The starting design is a minibinder of 83 residues that lays two helices against a phosphotyrosine protein phosphatase I domain-containing protein from Pseudomonadota.

Target sequence: MLHSVFAAALFLCTANSCRSILAEAVFNHLAPVSMRAVSAGSKPCGWVHPQSLKALARAGIEQTGLYSKSQEVHAQLQPDVVITLCDNAANEPCPAYFDQAFKAHWGLADPAAQQGSEEEINAVFDQTVQIIRARVERFLQLPFNKLDTSHCVNELKLIGEITLAM

Starting binder sequence: MTEKQQKVYDWYLNQDDRFEELFRYFYEDNDPERGKEQFEEQILHSYYVAREELGVELTEEEMEEVAEKLFDKFLEIYEEEER

The two are predicted to dock like this:
């Protein structure tokens, strides 16, 4: 991947407590220093789910600096891509200050909805981290400086279809 | 604490076990001073939700005091559960 001026990805969920927090942390763990991710929620709950933090720790990924926050915190960011992770966020109007970004939907099941033993809950959060890792690895391999808009949008869509092999 | 500070403090205690779980995550770290700082930062970052729901405004100093008192309260609860 060419080192470019692509600076920022924004991951969105409604609450910004699980999926978008995990995506931000995984992205920043894998990405070169020239790129970063942030996250936000359309209705942030103000709380980062401890199971998200525990899952990142199990994966050896940094957990500091992760907060549930509103989209407007990033109004001046001008992200290059905006990626929604839940169906509600994908169906919500995107704030105008993100209109210039490429948009993609990388839908994920809500790991916080998992019921059962601690082991079952851990497994779902770990699977969520692994799916995000696979998608981010593919994303970081894209030749953004060589793709036109339609090919970039299509490649982003294909990445969102990656799941762990059954 | 002022009456407004008390309202915000009570809001955090009424969020089911969310902030108690978050307290436990940070406090069980091997570095208690860093764990306290990280927990209080989480409280400060979440204040805007309480502000919007309650319609109250606190100064930065007032909210820092609330965060310290919340840490002390969750520590008290934690120690009672661990006895």

On the binder's helix 2, R18, F19 and L22 gather around target W47, while Y25 and F26 cover target L53. Helix 3 follows the target's loops, with binder E41, Q42 and H45 at target Y67, binder S46 at target G46, and binder Y48 at target P44 and K69.

Every structure here is a prediction, and every change in binding is a model's assessment of that structure rather than a measurement. Each variant makes one or two swaps in the incumbent, the best design so far, and is compared with it.

## Position 48

Binder Y48 rests against target P44 and K69. What happens with Y to H at position 48?

Result: The variant ranks better and becomes the incumbent. H48 keeps K69, reaches target V73 and hydrogen-bonds to the backbone of target S70, while binder V49 settles against target P44 and G46. The smaller ring probably lets the helix fit closer while offering the loop a polar partner.

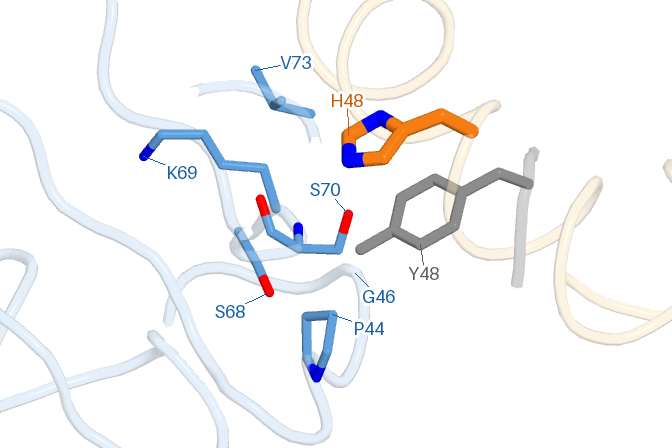
Y to H at position 48 near target P44, K69, S70 and V73, with the old side chain gray, the new one orange and the target's residues blue. Throughout, dashed lines are the polar contacts of just the one model drawn; only those that persist from model to model count as bonds in the text.

## Positions 45 and 46

Binder H45 lies against target Y67, and binder S46 against target G46. How do H to F at position 45 and S to A at position 46 fare together?

Result: The pair is computed to be unfavorable and is dropped. Both new residues keep their partners, but binder Q42 leaves Y67 and binder H48 loses its bond to target S70. Polar groups may suit these loops better, though neither swap is tested alone.

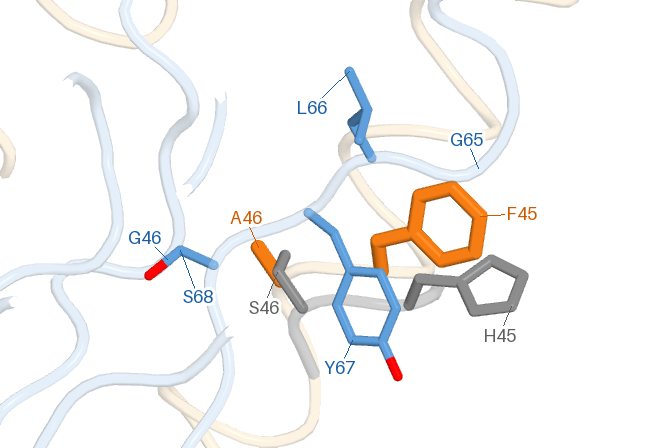
H to F at position 45 and S to A at position 46, beside target G46 and Y67.

## Position 22

Binder L22 sits against target W47. Does an isomer, L to I at position 22, make a difference?

Result: It ranks far worse, so leucine stays. I22 still touches W47, and only the contact of binder Q42 with target Y67 disappears, which hardly explains so large a drop. Isoleucine branches closer to the backbone and may fit this spot poorly.

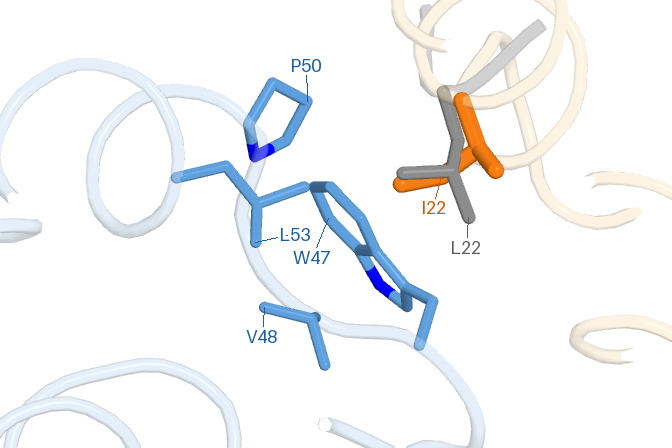
L to I at position 22, with target W47, V48, P50 and L53.

## Positions 18 and 19

Binder R18 and F19 both touch target W47, with R18 also hydrogen-bonding to it through the backbone. What follows from R to E at position 18 and F to M at position 19?

Result: The pair is predicted to be tolerated, with no real gain, and is not kept. E18 hydrogen-bonds to W47, while M19 and binder Q15 lie against it. Binder E21 gains a hydrogen bond to target Q51 and a salt bridge to target K54, but binder Q42 leaves target Y67. Gains and losses may cancel.

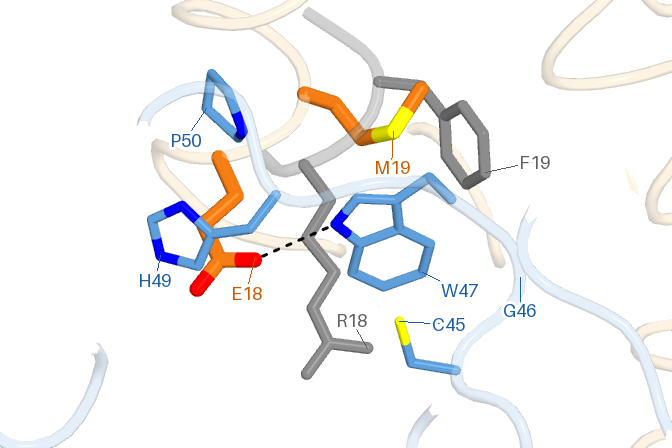
R to E at position 18 and F to M at position 19, near target W47, H49 and P50.

## Positions 19 and 41

Binder F19 leans on target W47, and binder E41 now only grazes target Y67. What about F to R at position 19 with E to I at position 41?

Result: The combination is predicted to be severely damaging and is discarded. R19 touches W47 and bonds to the backbone of target C45, while I41 finds no lasting partner. Binder R18 leaves W47 for target H49, and binder Y12 moves in. This rearrangement around the tryptophan may be the cost, though either swap could contribute.

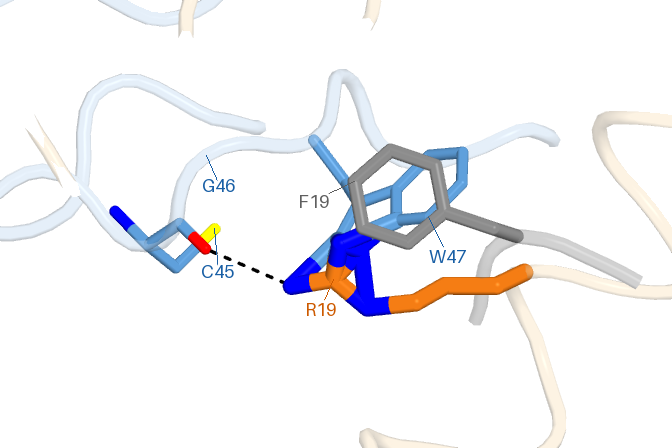
F to R at position 19, beside target C45, G46 and W47.

## Position 42

Binder Q42 hydrogen-bonds to the backbone of target L66 and touches target Y67. How does Q to R at position 42 compare?

Result: The swap is expected to hurt badly, and glutamine remains. R42 bonds to the backbones of target Q63 and L66 but gives up Y67, and binder H48 loses its bond to target S70. The long, charged side chain may disturb the seating of helix 3, despite its new hydrogen bond.

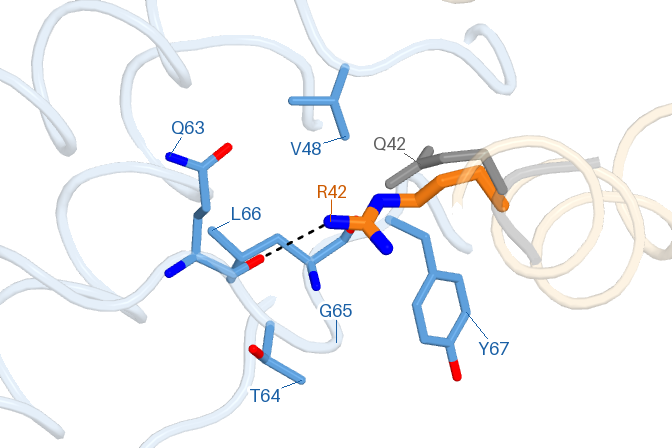
Q to R at position 42, with target Q63, L66 and Y67.

## Positions 49 and 52

Binder V49 touches target P44 and G46, and binder E52 sits near the like charge of target E72. What comes of V to I at position 49 and E to D at position 52?

Result: The variant ranks about the same, and the incumbent stands. I49 keeps P44 but not G46, and D52 remains close to E72. Shortening the acid presumably leaves any repulsion in place.

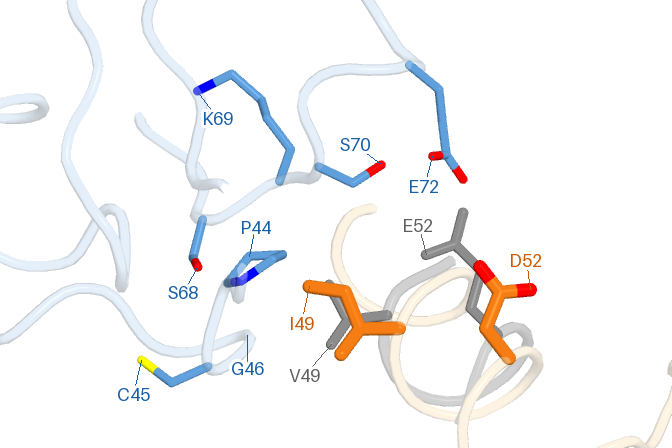
V to I at position 49 and E to D at position 52, near target P44, G46 and E72.

## Position 42 again

Binder Q42 still meets the backbone of target L66 and the side of target Y67. What does Q to T at position 42 do?

Result: It ranks far worse and is set aside. The model cannot place this binder reliably, so there are no new contacts to read. Threonine is plausibly too short to reach the L66 backbone.

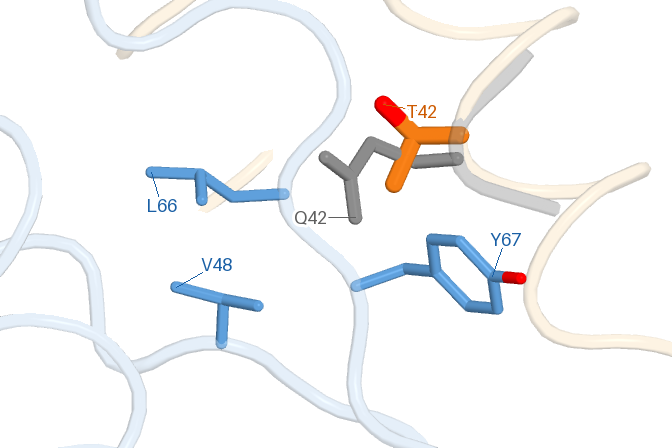
Q to T at position 42, with target V48, L66 and Y67.

## Positions 22 and 41

Binder L22 contacts target W47, while binder E41 just brushes target Y67. How do L to D at position 22 and E to R at position 41 turn out?

Result: They are computed to be strongly unfavorable and are dropped. No dependable binding arrangement emerges. Burying an acid beside tryptophan is a likely cost, consistent with this position's sensitivity to isoleucine, but R41 may share the blame.

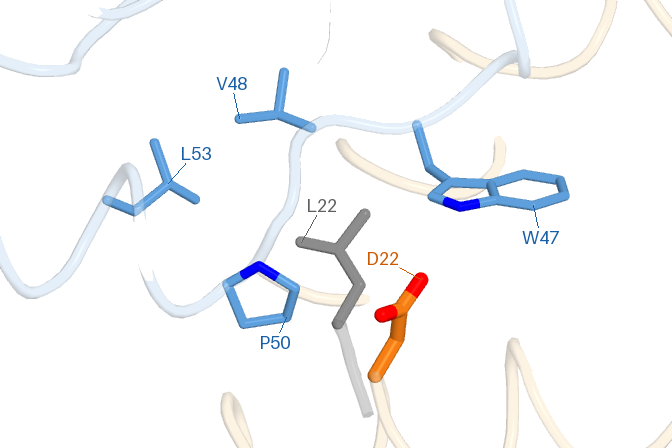
L to D at position 22, among target W47, V48, P50 and L53.

## Positions 25 and 46

Binder Y25 lies across target L53 and K54, and binder S46 faces target G46. What is the effect of Y to W at position 25 with S to F at position 46?

Result: The pair is expected to hurt greatly and is not kept. The complex is too uncertain to interpret. Both swaps add bulk, and either might crowd the interface, particularly where a small serine meets the glycine loop.

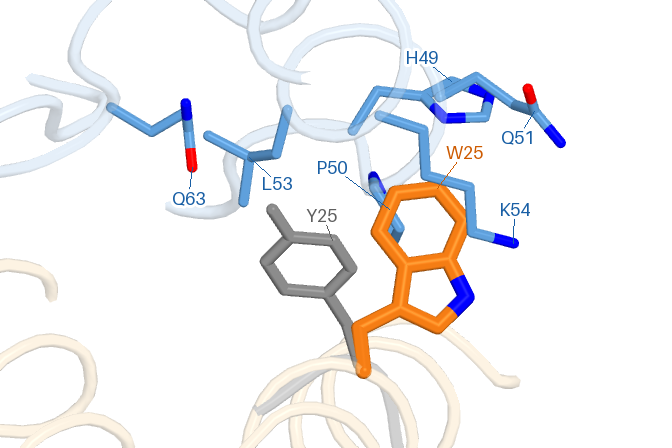
Y to W at position 25, with the variant laid onto the earlier design's pose, near target L53, K54 and Q63.

## Positions 18 and 41

Binder R18 touches and hydrogen-bonds to target W47, and binder E41 makes only glancing contact with target Y67. Where do R to V at position 18 and E to I at position 41 lead?

Result: The swaps are predicted to be neutral, leaving the incumbent in place. The binder shifts, with V18 against target W47 and P50 and I41 against Y67. Helix 2 gains contacts, including a salt bridge from E21 to target K54, while binder H48 loses target K69 and S70. Since I41 is tolerated here, R19 looks the likelier cause of the earlier drop.

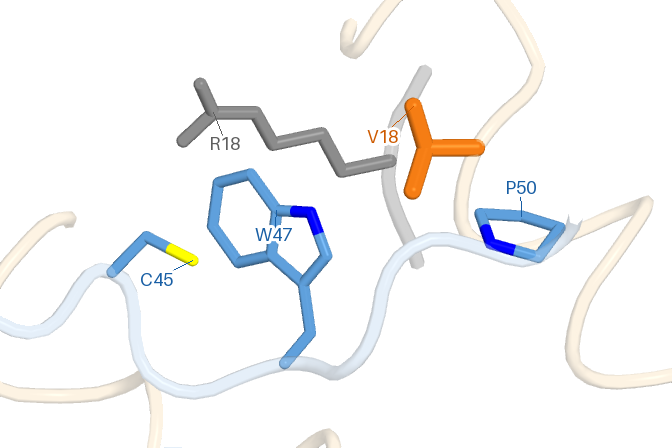
R to V at position 18, with target C45, W47 and P50.

## Positions 45 and 54

Binder H45 rests on target Y67, while binder L54 has no consistent target partner. What do H to R at position 45 and L to A at position 54 bring?

Result: The pair is predicted to be advantageous, giving a new incumbent. R45 stays on Y67, and A54 remains out of contact. Binder L22 gains target P50, and binder Q42 leaves Y67. Arginine can lie along an aromatic ring while remaining polar, which may help, though an indirect effect of A54 cannot be excluded.

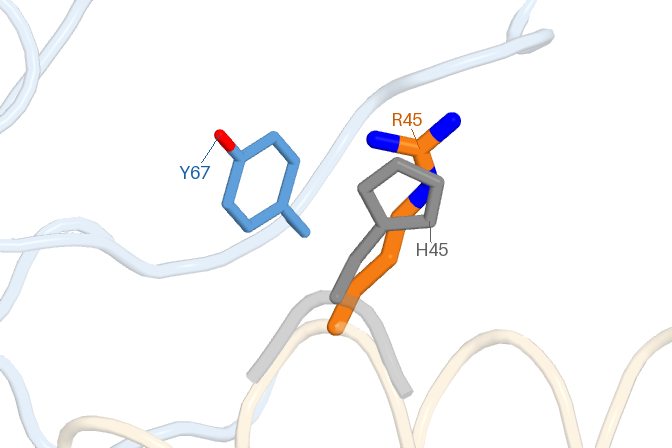
H to R at position 45, beside target Y67.

## Positions 18 and 21

Binder R18 retains its contact and backbone bond with target W47, and binder E21 skims target W47 and P50. How do R to W at position 18 and E to Y at position 21 compare?

Result: The variant ranks worse and is discarded. W18 spreads over target W47, H49 and P50 without the hydrogen bond, and Y21 scarcely reaches P50. Valine also lacked that bond, so added bulk or the loss of E21 seems a better explanation.

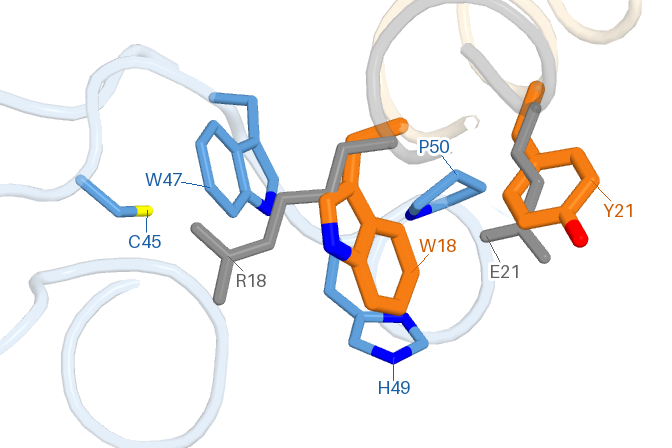
R to W at position 18 and E to Y at position 21, near target W47, H49 and P50.

## Position 21

Binder E21 touches target W47 and P50 only lightly. What happens with E to R at position 21?

Result: The swap is predicted to be highly damaging, so glutamate stays. The binder's placement becomes uncertain. E21 pairs with target K54 in some earlier variants, which suggests that a positive charge here could be repelled.

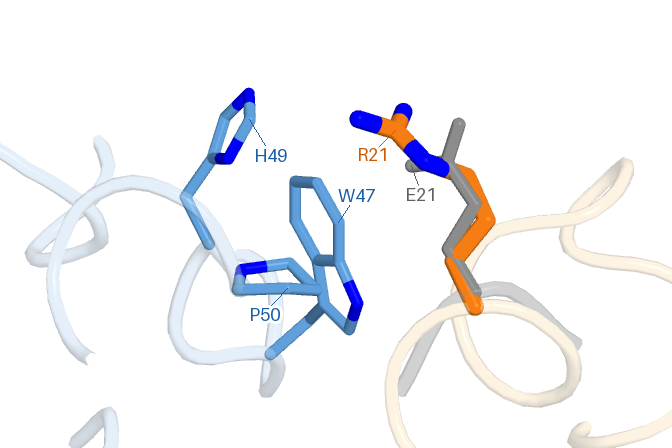
E to R at position 21, with target W47, H49 and P50.

## Position 19

Binder F19 sits against target W47. How does F to L at position 19 fare?

Result: It is computed to be unfavorable and is not carried forward. L19 still touches W47, but binder L22 loses that contact and binder R18 loses its backbone bond, despite new contacts from binder Q15, R18 and E21. Leucine may lack the reach of phenylalanine, or of the methionine tolerated alongside E18.

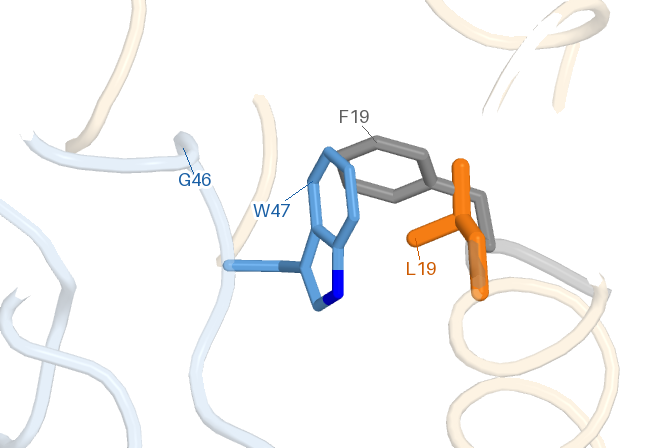
F to L at position 19, beside target G46 and W47.

## Positions 38 and 42

Binder Q38 has no lasting target contact, and binder Q42 bonds to the backbone of target L66. What about Q to L at position 38 with Q to N at position 42?

Result: The pair is expected to help, and both swaps enter the incumbent. N42 keeps the L66 bond, L38 stays out of contact, and binder R45 bonds to the backbone of target G65. Binder L22 and F26 lose target P50 and L53, respectively. A shorter amide may draw the loop closer while preserving chemistry that arginine and threonine lack, although L38 could also contribute.

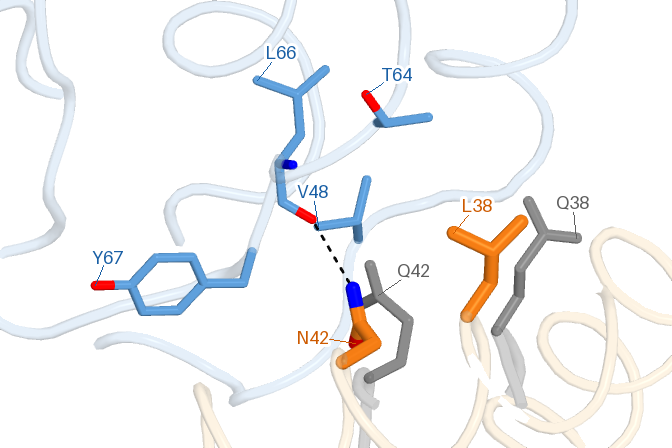
Q to N at position 42 and Q to L at position 38, near target T64, L66 and Y67.

## Position 29

Binder D29 makes no sustained contact with the target. Does D to E at position 29 matter?

Result: The variant ranks better and takes over as incumbent. E29 has no steady partner either, but binder Y25 now lies against target Q63 and binder F26 regains target L53. Glutamate favors helices more than aspartate does, so it may steady the end of helix 2.

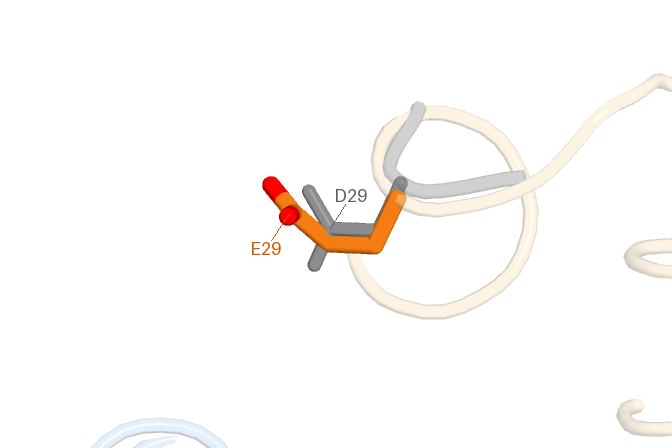
D to E at position 29, with no target residue close enough to be drawn.

## What the target wants

This last incumbent is the best design overall and ranks far better than the start. It carries E29, L38, N42, R45, H48 and A54, and its interface is predicted with confidence.

Final binder sequence: MTEKQQKVYDWYLNQDDRFEELFRYFYEENDPERGKELFEENILRSYHVAREEAGVELTEEEMEEVAEKLFDKFLEIYEEEER

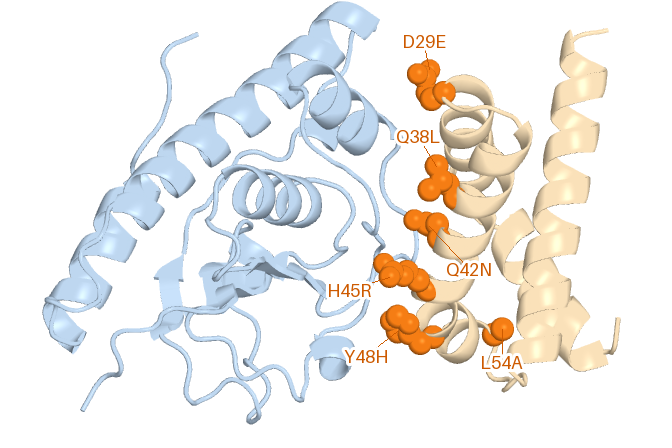
The whole final complex, with the target pale blue, the binder pale orange and the side chains that differ from the start as orange spheres.

On binder helix 2, the predictions favor a close hydrophobic fit around target W47, P50 and L53, supplied by F19, L22, Y25 and F26, with Y25 also bonding to target Q63. Position 18 is more accommodating, and glutamate is preferred at 21 and 29.

On helix 3, they favor polar side chains that meet the target's loops: an amide at 42 for the L66 backbone, arginine at 45 along Y67, a small serine at 46 against G46, and histidine at 48 for the S70 backbone. Binder V49 adds a compact contact with target P44 and G46. The support for N42, R45 and S46 comes from paired swaps and is less direct.

The predictions argue against isoleucine at binder position 22, leucine at 19, arginine at 21, and arginine or threonine at 42. Paired swaps also caution against charge at 19 or 22 and larger rings at 18, 21, 25 or 46. Extra contacts count for little when they unsettle the fit around target W47 or along the neighboring loops.